# Mutations in a minibinder against a Pseudomonas phosphoribosyltransferase-like protein

The starting design is a 67-residue minibinder that lays its first strand alongside a strand of the target, a phosphoribosyltransferase-like protein from Pseudomonas. All structures and changes in binding described here are computed, not measured.

Target: GQNNIILVDDFIGSGQTVLGRIKTIKAQFDGSNITDYTIRVKALSSTQAGLDNLIASGVHVTAQKIIKKGIDDFYDAPTAAEHRARMLAIESLLSPRYISGGEEREMPSLGYNGAQAVYCRENANTPNSVFPVFWWPFKADGAERKVVLVRAMGDA

Starting design: QRRRISLERAQKEYFPGFSLEDFLEFLDVDPTSNDRYYIFFLFGDFLLLFRADKDGISYVAVYPVRR

This is the structural model for those sequences.
Amino acid sequence: GQNNIILVDDFIGSGQTVLGRIKTIKAQFDGSNITDYTIRVKALSSTQAGLDNLIASGVHVTAQKIIKKGIDDFYDAPTAAEHRARMLAIESLLSPRYISGGEEREMPSLGYNGAQAVYCRENANTPNSVFPVFWWPFKADGAERKVVLVRAMGDA
Amino acid sequence: QRRRISLERAQKEYFPGFSLEDFLEFLDVDPTSNDRYYIFFLFGDFLLLFRADKDGISYVAVYPVRR
Repeated sequence: GQNNIILVDDFIGSGQTVLGRIKTIKAQFDGSNITDYTIRVKALSSTQAGLDNLIASGVHVTAQKIIKKGIDDFYDAPTAAEHRARMLAIESLLSPRYISGGEEREMPSLGYNGAQAVYCRENANTPNSVFPVFWWPFKADGAERKVVLVRAMGDA
Repeated sequence: QRRRISLERAQKEYFPGFSLEDFLEFLDVDPTSNDRYYIFFLFGDFLLLFRADKDGISYVAVYPVRR
């Protein structure tokens, strides 16, 4: 029989974490002289960009739900541009950078790689693909702000 | 030796409201096949590994994952 490797994730943003996990899994199986295997990825949710990235990398992937861009996928181009401008104006009230553990983290405008995600799961860390207005903890003047969604900033 | 119950807890965490049968169908796992299935779950800061085959489904290992 075949060796089937199935990687399960709750949310695929850019797909980079998945690609890293696949590399590690392949190294483990190859190191154990198990070379007759397939790998596929199953996700509860994903951005379309994340799926496209994984498919382009040769990964067999499916997701139960596609998380659309919260602006661009719901409005025509002129209206989307207006809403993006309003969101950028809101983001200007947030700090543009945050230092954590000696590393500088840039606020990911409109979500990491512009993903424009609106996503949460109870008791789960917020992906950085989500609009930072919901989770970025600092105002432009450096003051802390109350956030709707929580992200461990070491994961930024 | 490994406990089946860990997969059921993982199923409830990832797919609440699914039966175990529906969960295995989502994963595209055929428990009657001679194939072996290695199922990796990203669960918080850990990667959980389960093995499934015609003899059953069992927990194998947990690995710490940083990012």

Binder residues Arg36, Tyr38, Phe40 and Leu42 form backbone hydrogen bonds along the target from Gln2 to Val8. On one face of this pairing, the binder's Tyr38 and Phe40 meet the target's Ile5 and Phe29, with Phe40 also reaching Leu7 and Ile25. On the other, binder Ile39 and Phe41 cover target Ile6 and Val8. Nearby, binder Phe15 and Phe26 rest against the target's Lys42 to Leu44 segment, and binder Asp28 forms a salt bridge with target Arg40.

Each design is compared with the reference, the best design up to that point. All mutations are in the binder.

## G17Q

G17Q scores far above the starting design and becomes the reference. The loop glycine has no steady target contact, and glutamine only grazes the target's Leu44. More changes elsewhere: binder Phe23 meets target Val8, binder Leu27 gains a backbone hydrogen bond to target Arg40, and binder Asp28 moves its salt bridge to target Lys42, while binder Arg36 loses some hydrogen bonding. Replacing a flexible glycine may settle the loop and the following helix against the target.

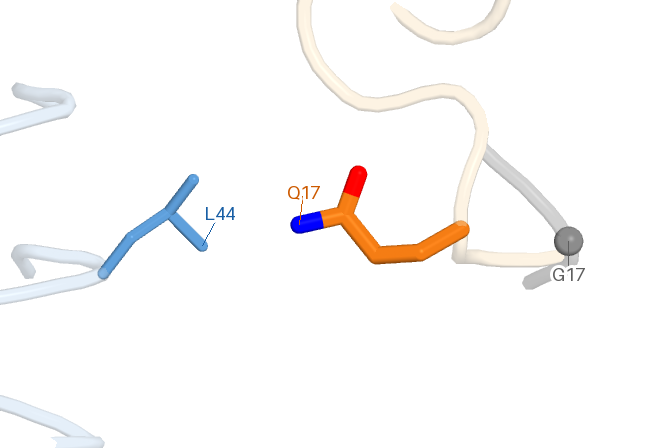
G17Q near target Leu44, with the old side chain in gray, the new one in orange and target residues in blue. Throughout, dashed lines are the polar contacts of just the one model drawn; the discussion ignores those that don't recur across predictions.

## I39F

I39F is predicted to destabilize the complex severely. Both side chains contact the target's Ile6, but binder Leu27 loses its contacts with target Ile6 and Arg40, and binder Phe23 leaves target Val8. The bulkier ring probably crowds the binder helix that shares this surface.

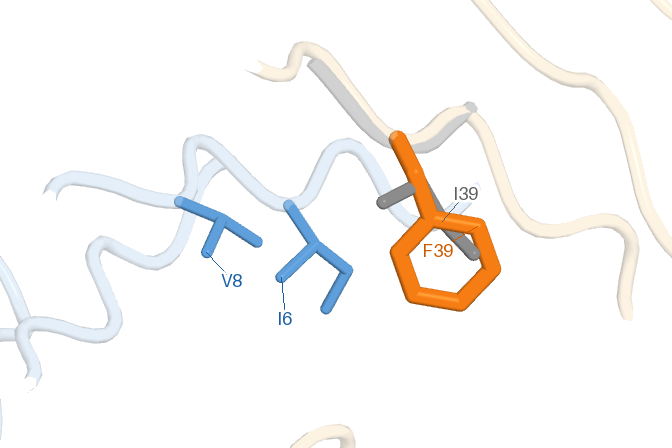
I39F with target Ile6 and Val8.

## L27E and F40V

The design carrying L27E and F40V is expected to be a much weaker binder, and it has no reliable predicted pose. In the reference, Leu27 lies against the target's Ile6, Val8 and Lys42, while Phe40 fills the hydrophobic patch on the opposite face. A charge at the first site and a small side chain at the second could each be costly, and their effects cannot be separated.

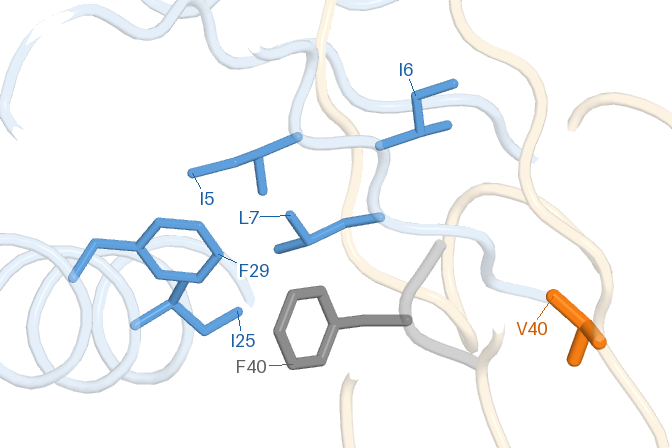
F40V, laid onto the earlier design's pose, with target Ile5, Ile6, Leu7, Ile25 and Phe29.

## F18L

With F18L, the design scores far below the reference. Leucine keeps the contact that phenylalanine makes with the target's Leu44, yet binder Phe23 and Leu27 both lose target Val8, which binder Phe26 now touches. The ring at position 18 may hold the neighboring hydrophobic side chains in place.

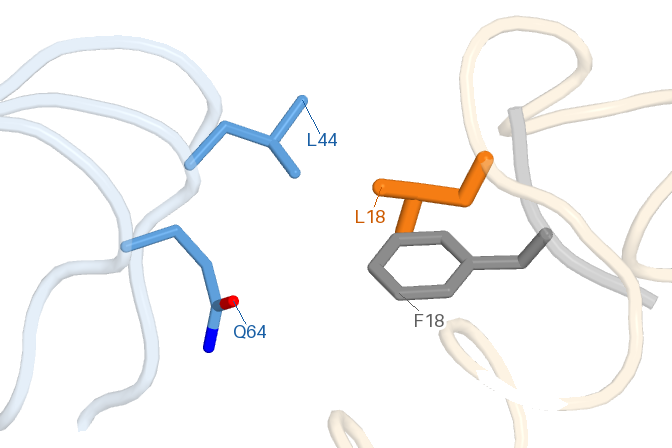
F18L with target Leu44 and Gln64.

## L27F and F40L

Together, L27F and F40L are predicted to destabilize the complex greatly. Phe27 keeps none of leucine's steady target contacts. Leu40 preserves the strand pairing and touches the target's Leu7, but no longer reaches Ile5, Ile25 or Phe29. Binder Phe15 and Phe23 also lose target Val8. Packing thins on both faces, so this design alone cannot assign the loss to either mutation.

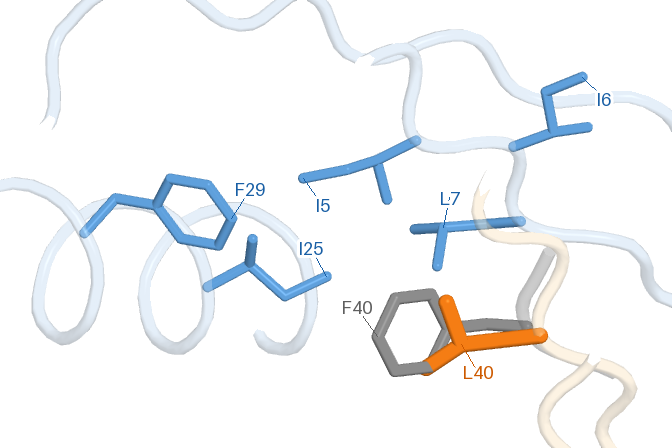
F40L with target Ile5, Ile6, Leu7, Ile25 and Phe29.

## R36K and V65L

The R36K and V65L design scores about level with the reference and is not retained. Lys36 maintains arginine's backbone pairing with the target's Gln2 and Asn4, which needs no particular side chain. Leu65 only brushes target Arg21, where valine sits more closely, suggesting that this contact contributes little.

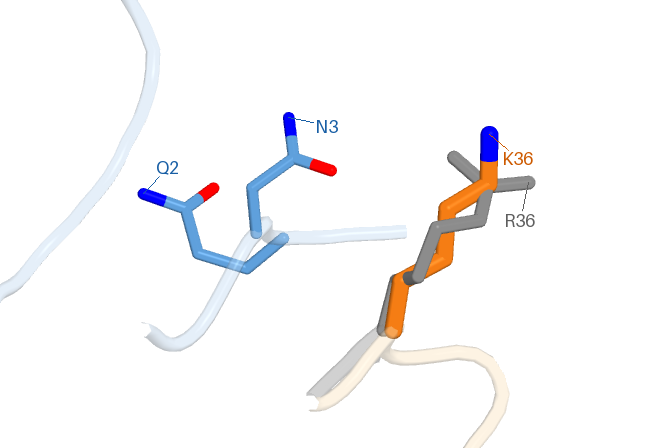
R36K with target Gln2 and Asn3.

## D45V

D45V leaves predicted binding essentially unchanged, and the reference stands. Neither aspartate nor valine makes a steady target contact from this loop, which plausibly explains why removing the charge matters so little.

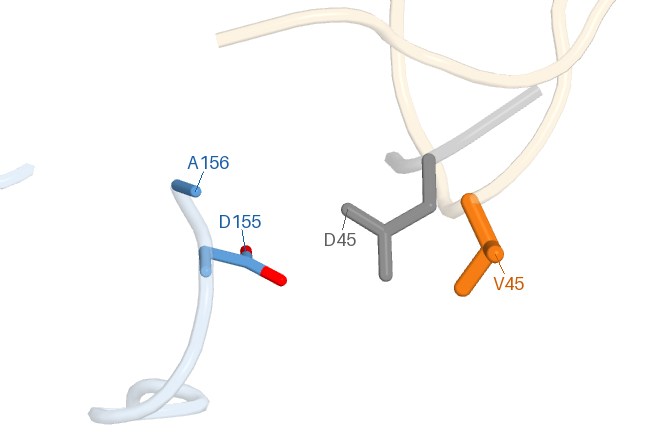
D45V with target Asp155 and Ala156.

## Y14K and I39V

Combining Y14K with I39V gives a design expected to be a weaker binder. Lys14 retains tyrosine's backbone hydrogen bond to the target's Arg121 and adds a salt bridge with target Asp9. Val39 makes only glancing contact with target Ile6 and Val8, and binder Asp28 loses its salt bridge to target Lys42. The new ion pair may not offset looser packing, although neither mutation is tested alone.

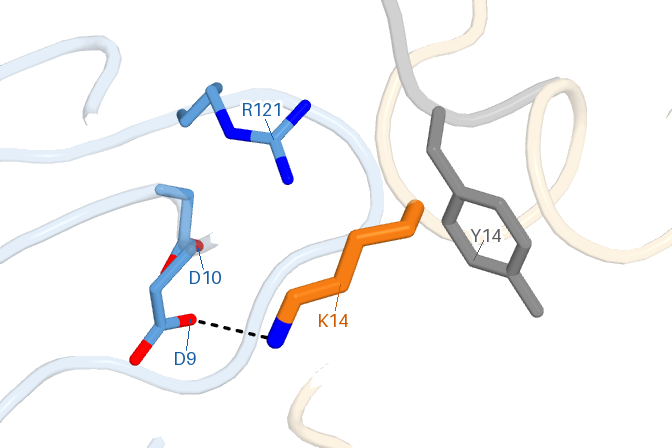
Y14K with target Asp9, Asp10 and Arg121.

## F26M

F26M scores below the reference. Methionine keeps the contacts with the target's Lys42, Ala43 and Leu44 and trades Gln64 for Val8. Meanwhile, binder Phe15 loses target Val8 and Leu44, and binder Phe23 loses Val8. Other contacts form, but the flexible chain appears to organize this cluster less well than a rigid ring.

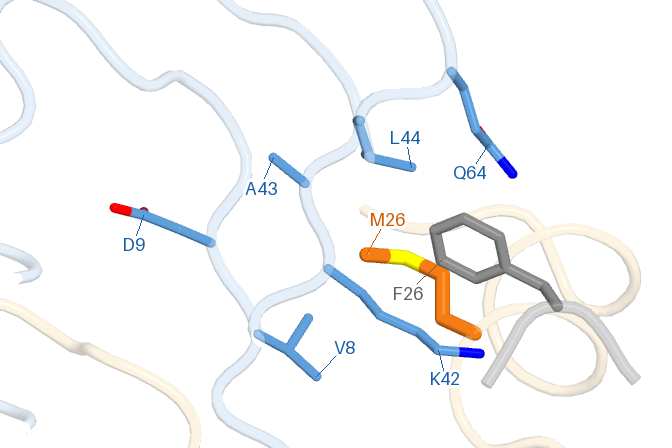
F26M with target Val8, Asp9, Lys42, Ala43, Leu44 and Gln64.

## D28E and F43Y

D28E with F43Y is predicted to stabilize the complex, and this design becomes the reference. Glu28 keeps aspartate's backbone hydrogen bond to the target's Arg40 and its salt bridge with Lys42, and the longer side chain now also lies against that lysine. Phe43 only skims target Arg121, and Tyr43 has no steady contact.

Elsewhere, binder Phe26 gains a backbone hydrogen bond to target Lys42 and binder Tyr63 bonds to target Gln28, while binder Leu47 and Val65 leave target Arg21. The closer fit around Lys42 is a plausible cause, but the gain belongs to the pair.

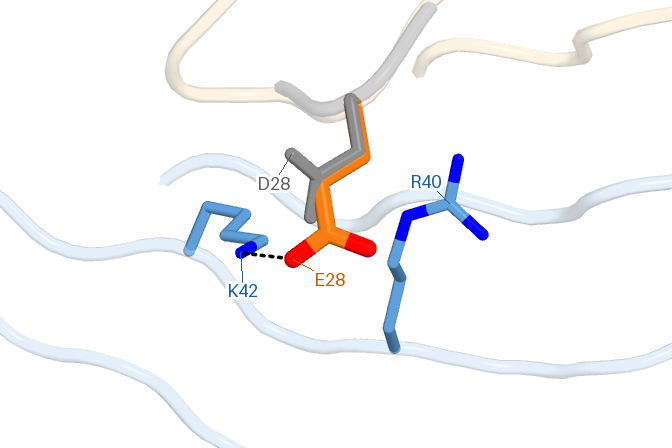
D28E with target Arg40 and Lys42.

## F15Q

The F15Q design is expected to be a far weaker binder than the new reference. Phe15 spans the target's Val8, Asp10 and Leu44. Glutamine keeps only Leu44 of these and adds a hydrogen bond to target Gln64, while binder Tyr14 rearranges. The polar bond seems a poor substitute for a ring covering hydrophobic surface.

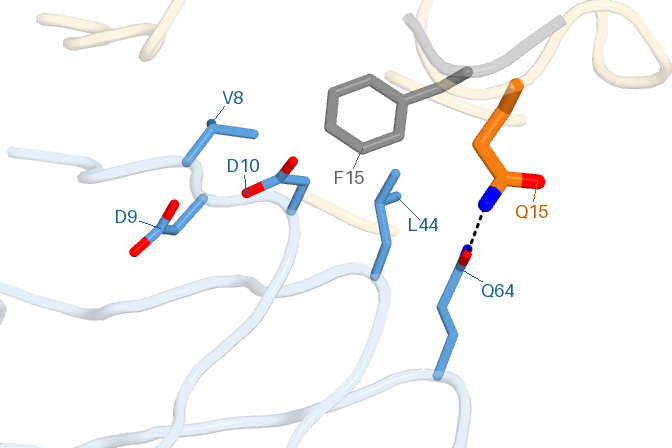
F15Q with target Val8, Asp9, Asp10, Leu44 and Gln64.

## L27E and D35E

Pairing L27E with D35E yields a design that scores far below the reference, with no dependable pose. In the reference, Asp35 hydrogen bonds to the target's Gln2 and Asn4, and Leu27 covers target Ile6 and Val8. Both designs containing L27E lose a defined pose, which points to the cost of a carboxylate on hydrophobic surface, although each carries another mutation.

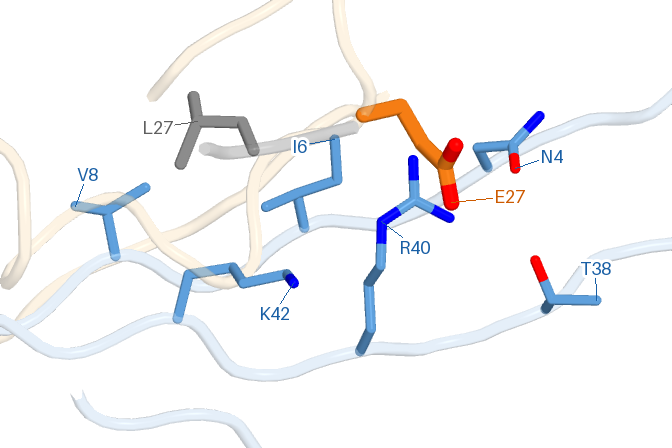
L27E, laid onto the earlier design's pose, with target Asn4, Ile6, Val8, Thr38, Arg40 and Lys42.

## N34D and F40L

N34D and F40L together have little effect on predicted stability and are not carried forward. Position 34 just grazes the target's Gly1 with either side chain. Leu40 keeps its backbone pairing and contacts target Leu7 and Ile25, but gives up Ile5 and Phe29. Leucine can therefore be tolerated here. This suggests that L27F drives the earlier loss with F40L, though the two designs have different backgrounds.

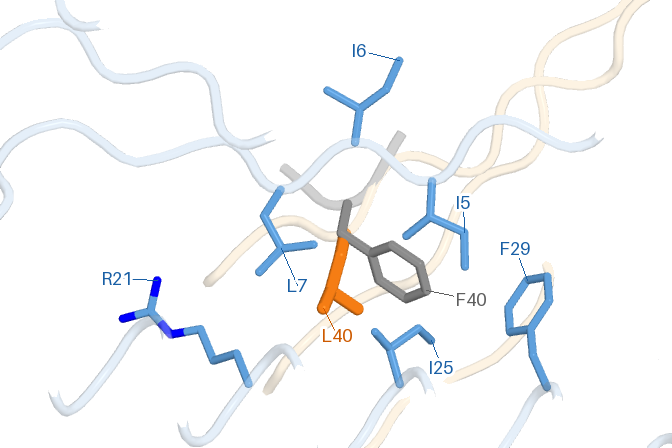
F40L with target Ile5, Ile6, Leu7, Arg21, Ile25 and Phe29.

## L27I

L27I scores on a par with the reference, which is kept. Isoleucine still touches the target's Lys42 but loses leucine's contacts with Ile6 and Val8 and its backbone bond to Arg40. The contacts do not explain the unchanged outcome, though similar size and hydrophobicity may be enough at this position.

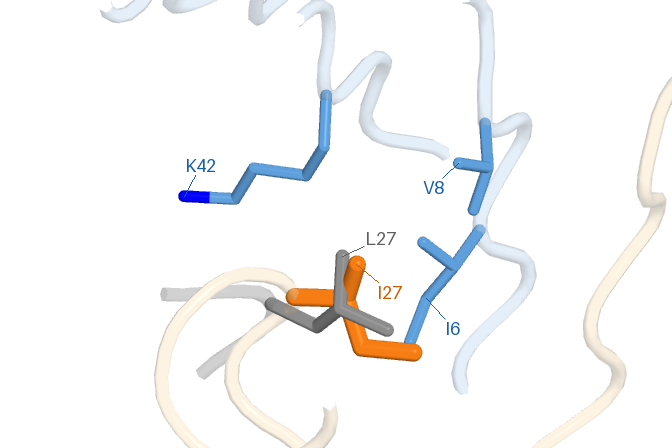
L27I with target Ile6, Val8 and Lys42.

## Y14W

The Y14W design is expected to bind about as well as the reference and does not replace it. Tryptophan, like tyrosine, lies against the target's Arg121 and forms a backbone hydrogen bond to it. The larger ring also reaches target Ala124, with no evident benefit.

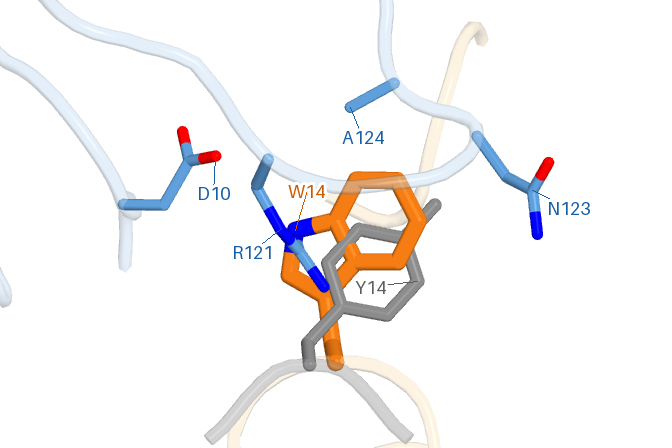
Y14W with target Asp10, Arg121, Asn123 and Ala124.

## F26R and F41L

F26R combined with F41L is predicted to destabilize the complex strongly. Phe26 sits against the target's Lys42, Ala43 and Gln64, whereas arginine makes only marginal contact with Lys42 and Gln64. Leu41, like phenylalanine, touches target Val8, but the pose shifts and binder Leu42 loses its backbone pairing with that valine. A positive charge beside target Lys42 is a likely liability, although F41L may contribute.

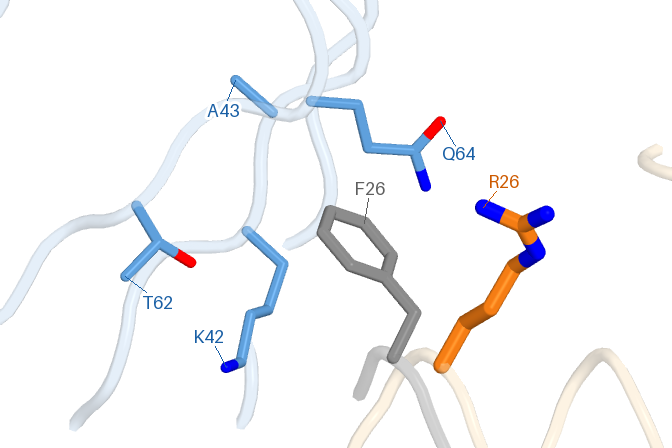
F26R with target Lys42, Ala43, Thr62 and Gln64.

## F15A and R36M

With F15A and R36M, the design scores below the reference. Ala15 retains the target's Leu44 but loses Val8 and Asp10. Binder Tyr14 gains contact with Val8, perhaps partly filling the gap. Met36 preserves the backbone pairing but lacks arginine's hydrogen bonds to target Gly1 and Asn3. The result agrees with F15Q in favoring a ring at position 15, without isolating it.

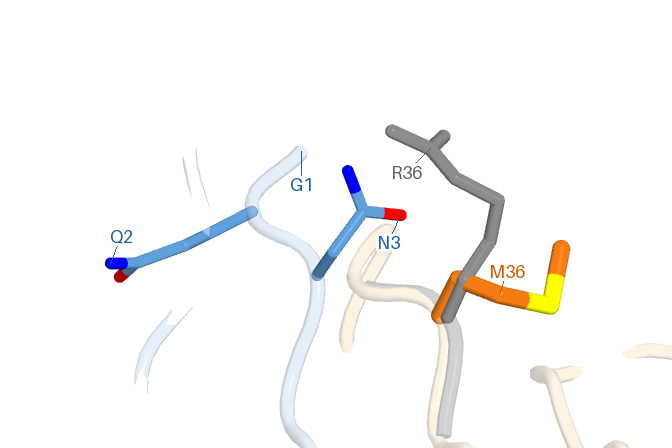
R36M with target Gly1, Gln2 and Asn3.

## The resulting design

The best design carries G17Q, D28E and F43Y. It scores far above the starting design, and its interface is predicted with confidence.

Final design: QRRRISLERAQKEYFPQFSLEDFLEFLEVDPTSNDRYYIFFLYGDFLLLFRADKDGISYVAVYPVRR

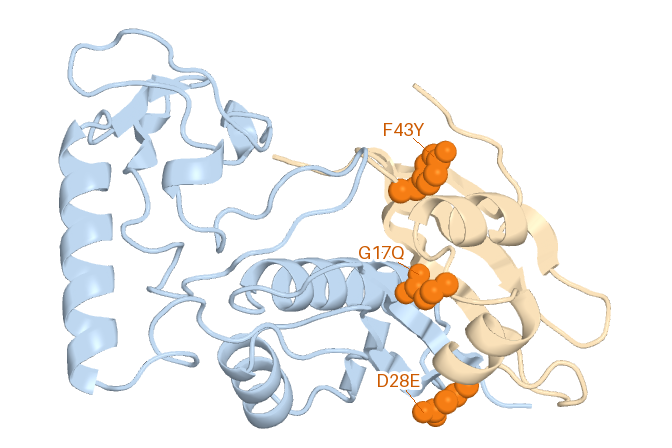
The final complex, with the target in pale blue, the binder in pale orange and side chains that differ from the start as orange spheres.

## What the predictions favor

The predictions favor a binder strand, residues 36 to 42, paired with the target from Gln2 to Val8 and flanked by hydrophobic side chains. Toward the target's Ile5, Leu7, Ile25 and Phe29, the binder presents Tyr38 and a large nonpolar residue at 40, where phenylalanine or leucine can serve.

The surface around target Ile6, Val8 and Leu44 appears more selective. It favors phenylalanine at binder positions 15, 18 and 26, leucine or isoleucine at 27, and isoleucine at 39. Glutamine is preferred to glycine at binder position 17, and Glu28, introduced together with Tyr43, suits the target's Lys42. Binder position 14 accepts tyrosine or tryptophan beside target Arg121, while the substitutions tried at 34, 45 and 65 appear tolerated.

The changes to avoid are the loss of a ring at binder positions 15, 18 or 26, added bulk at 39 and probably 27, and, on the evidence of paired mutations, charge at 26 or 27. In these models, a new hydrogen bond or salt bridge does not make up for disturbed hydrophobic packing.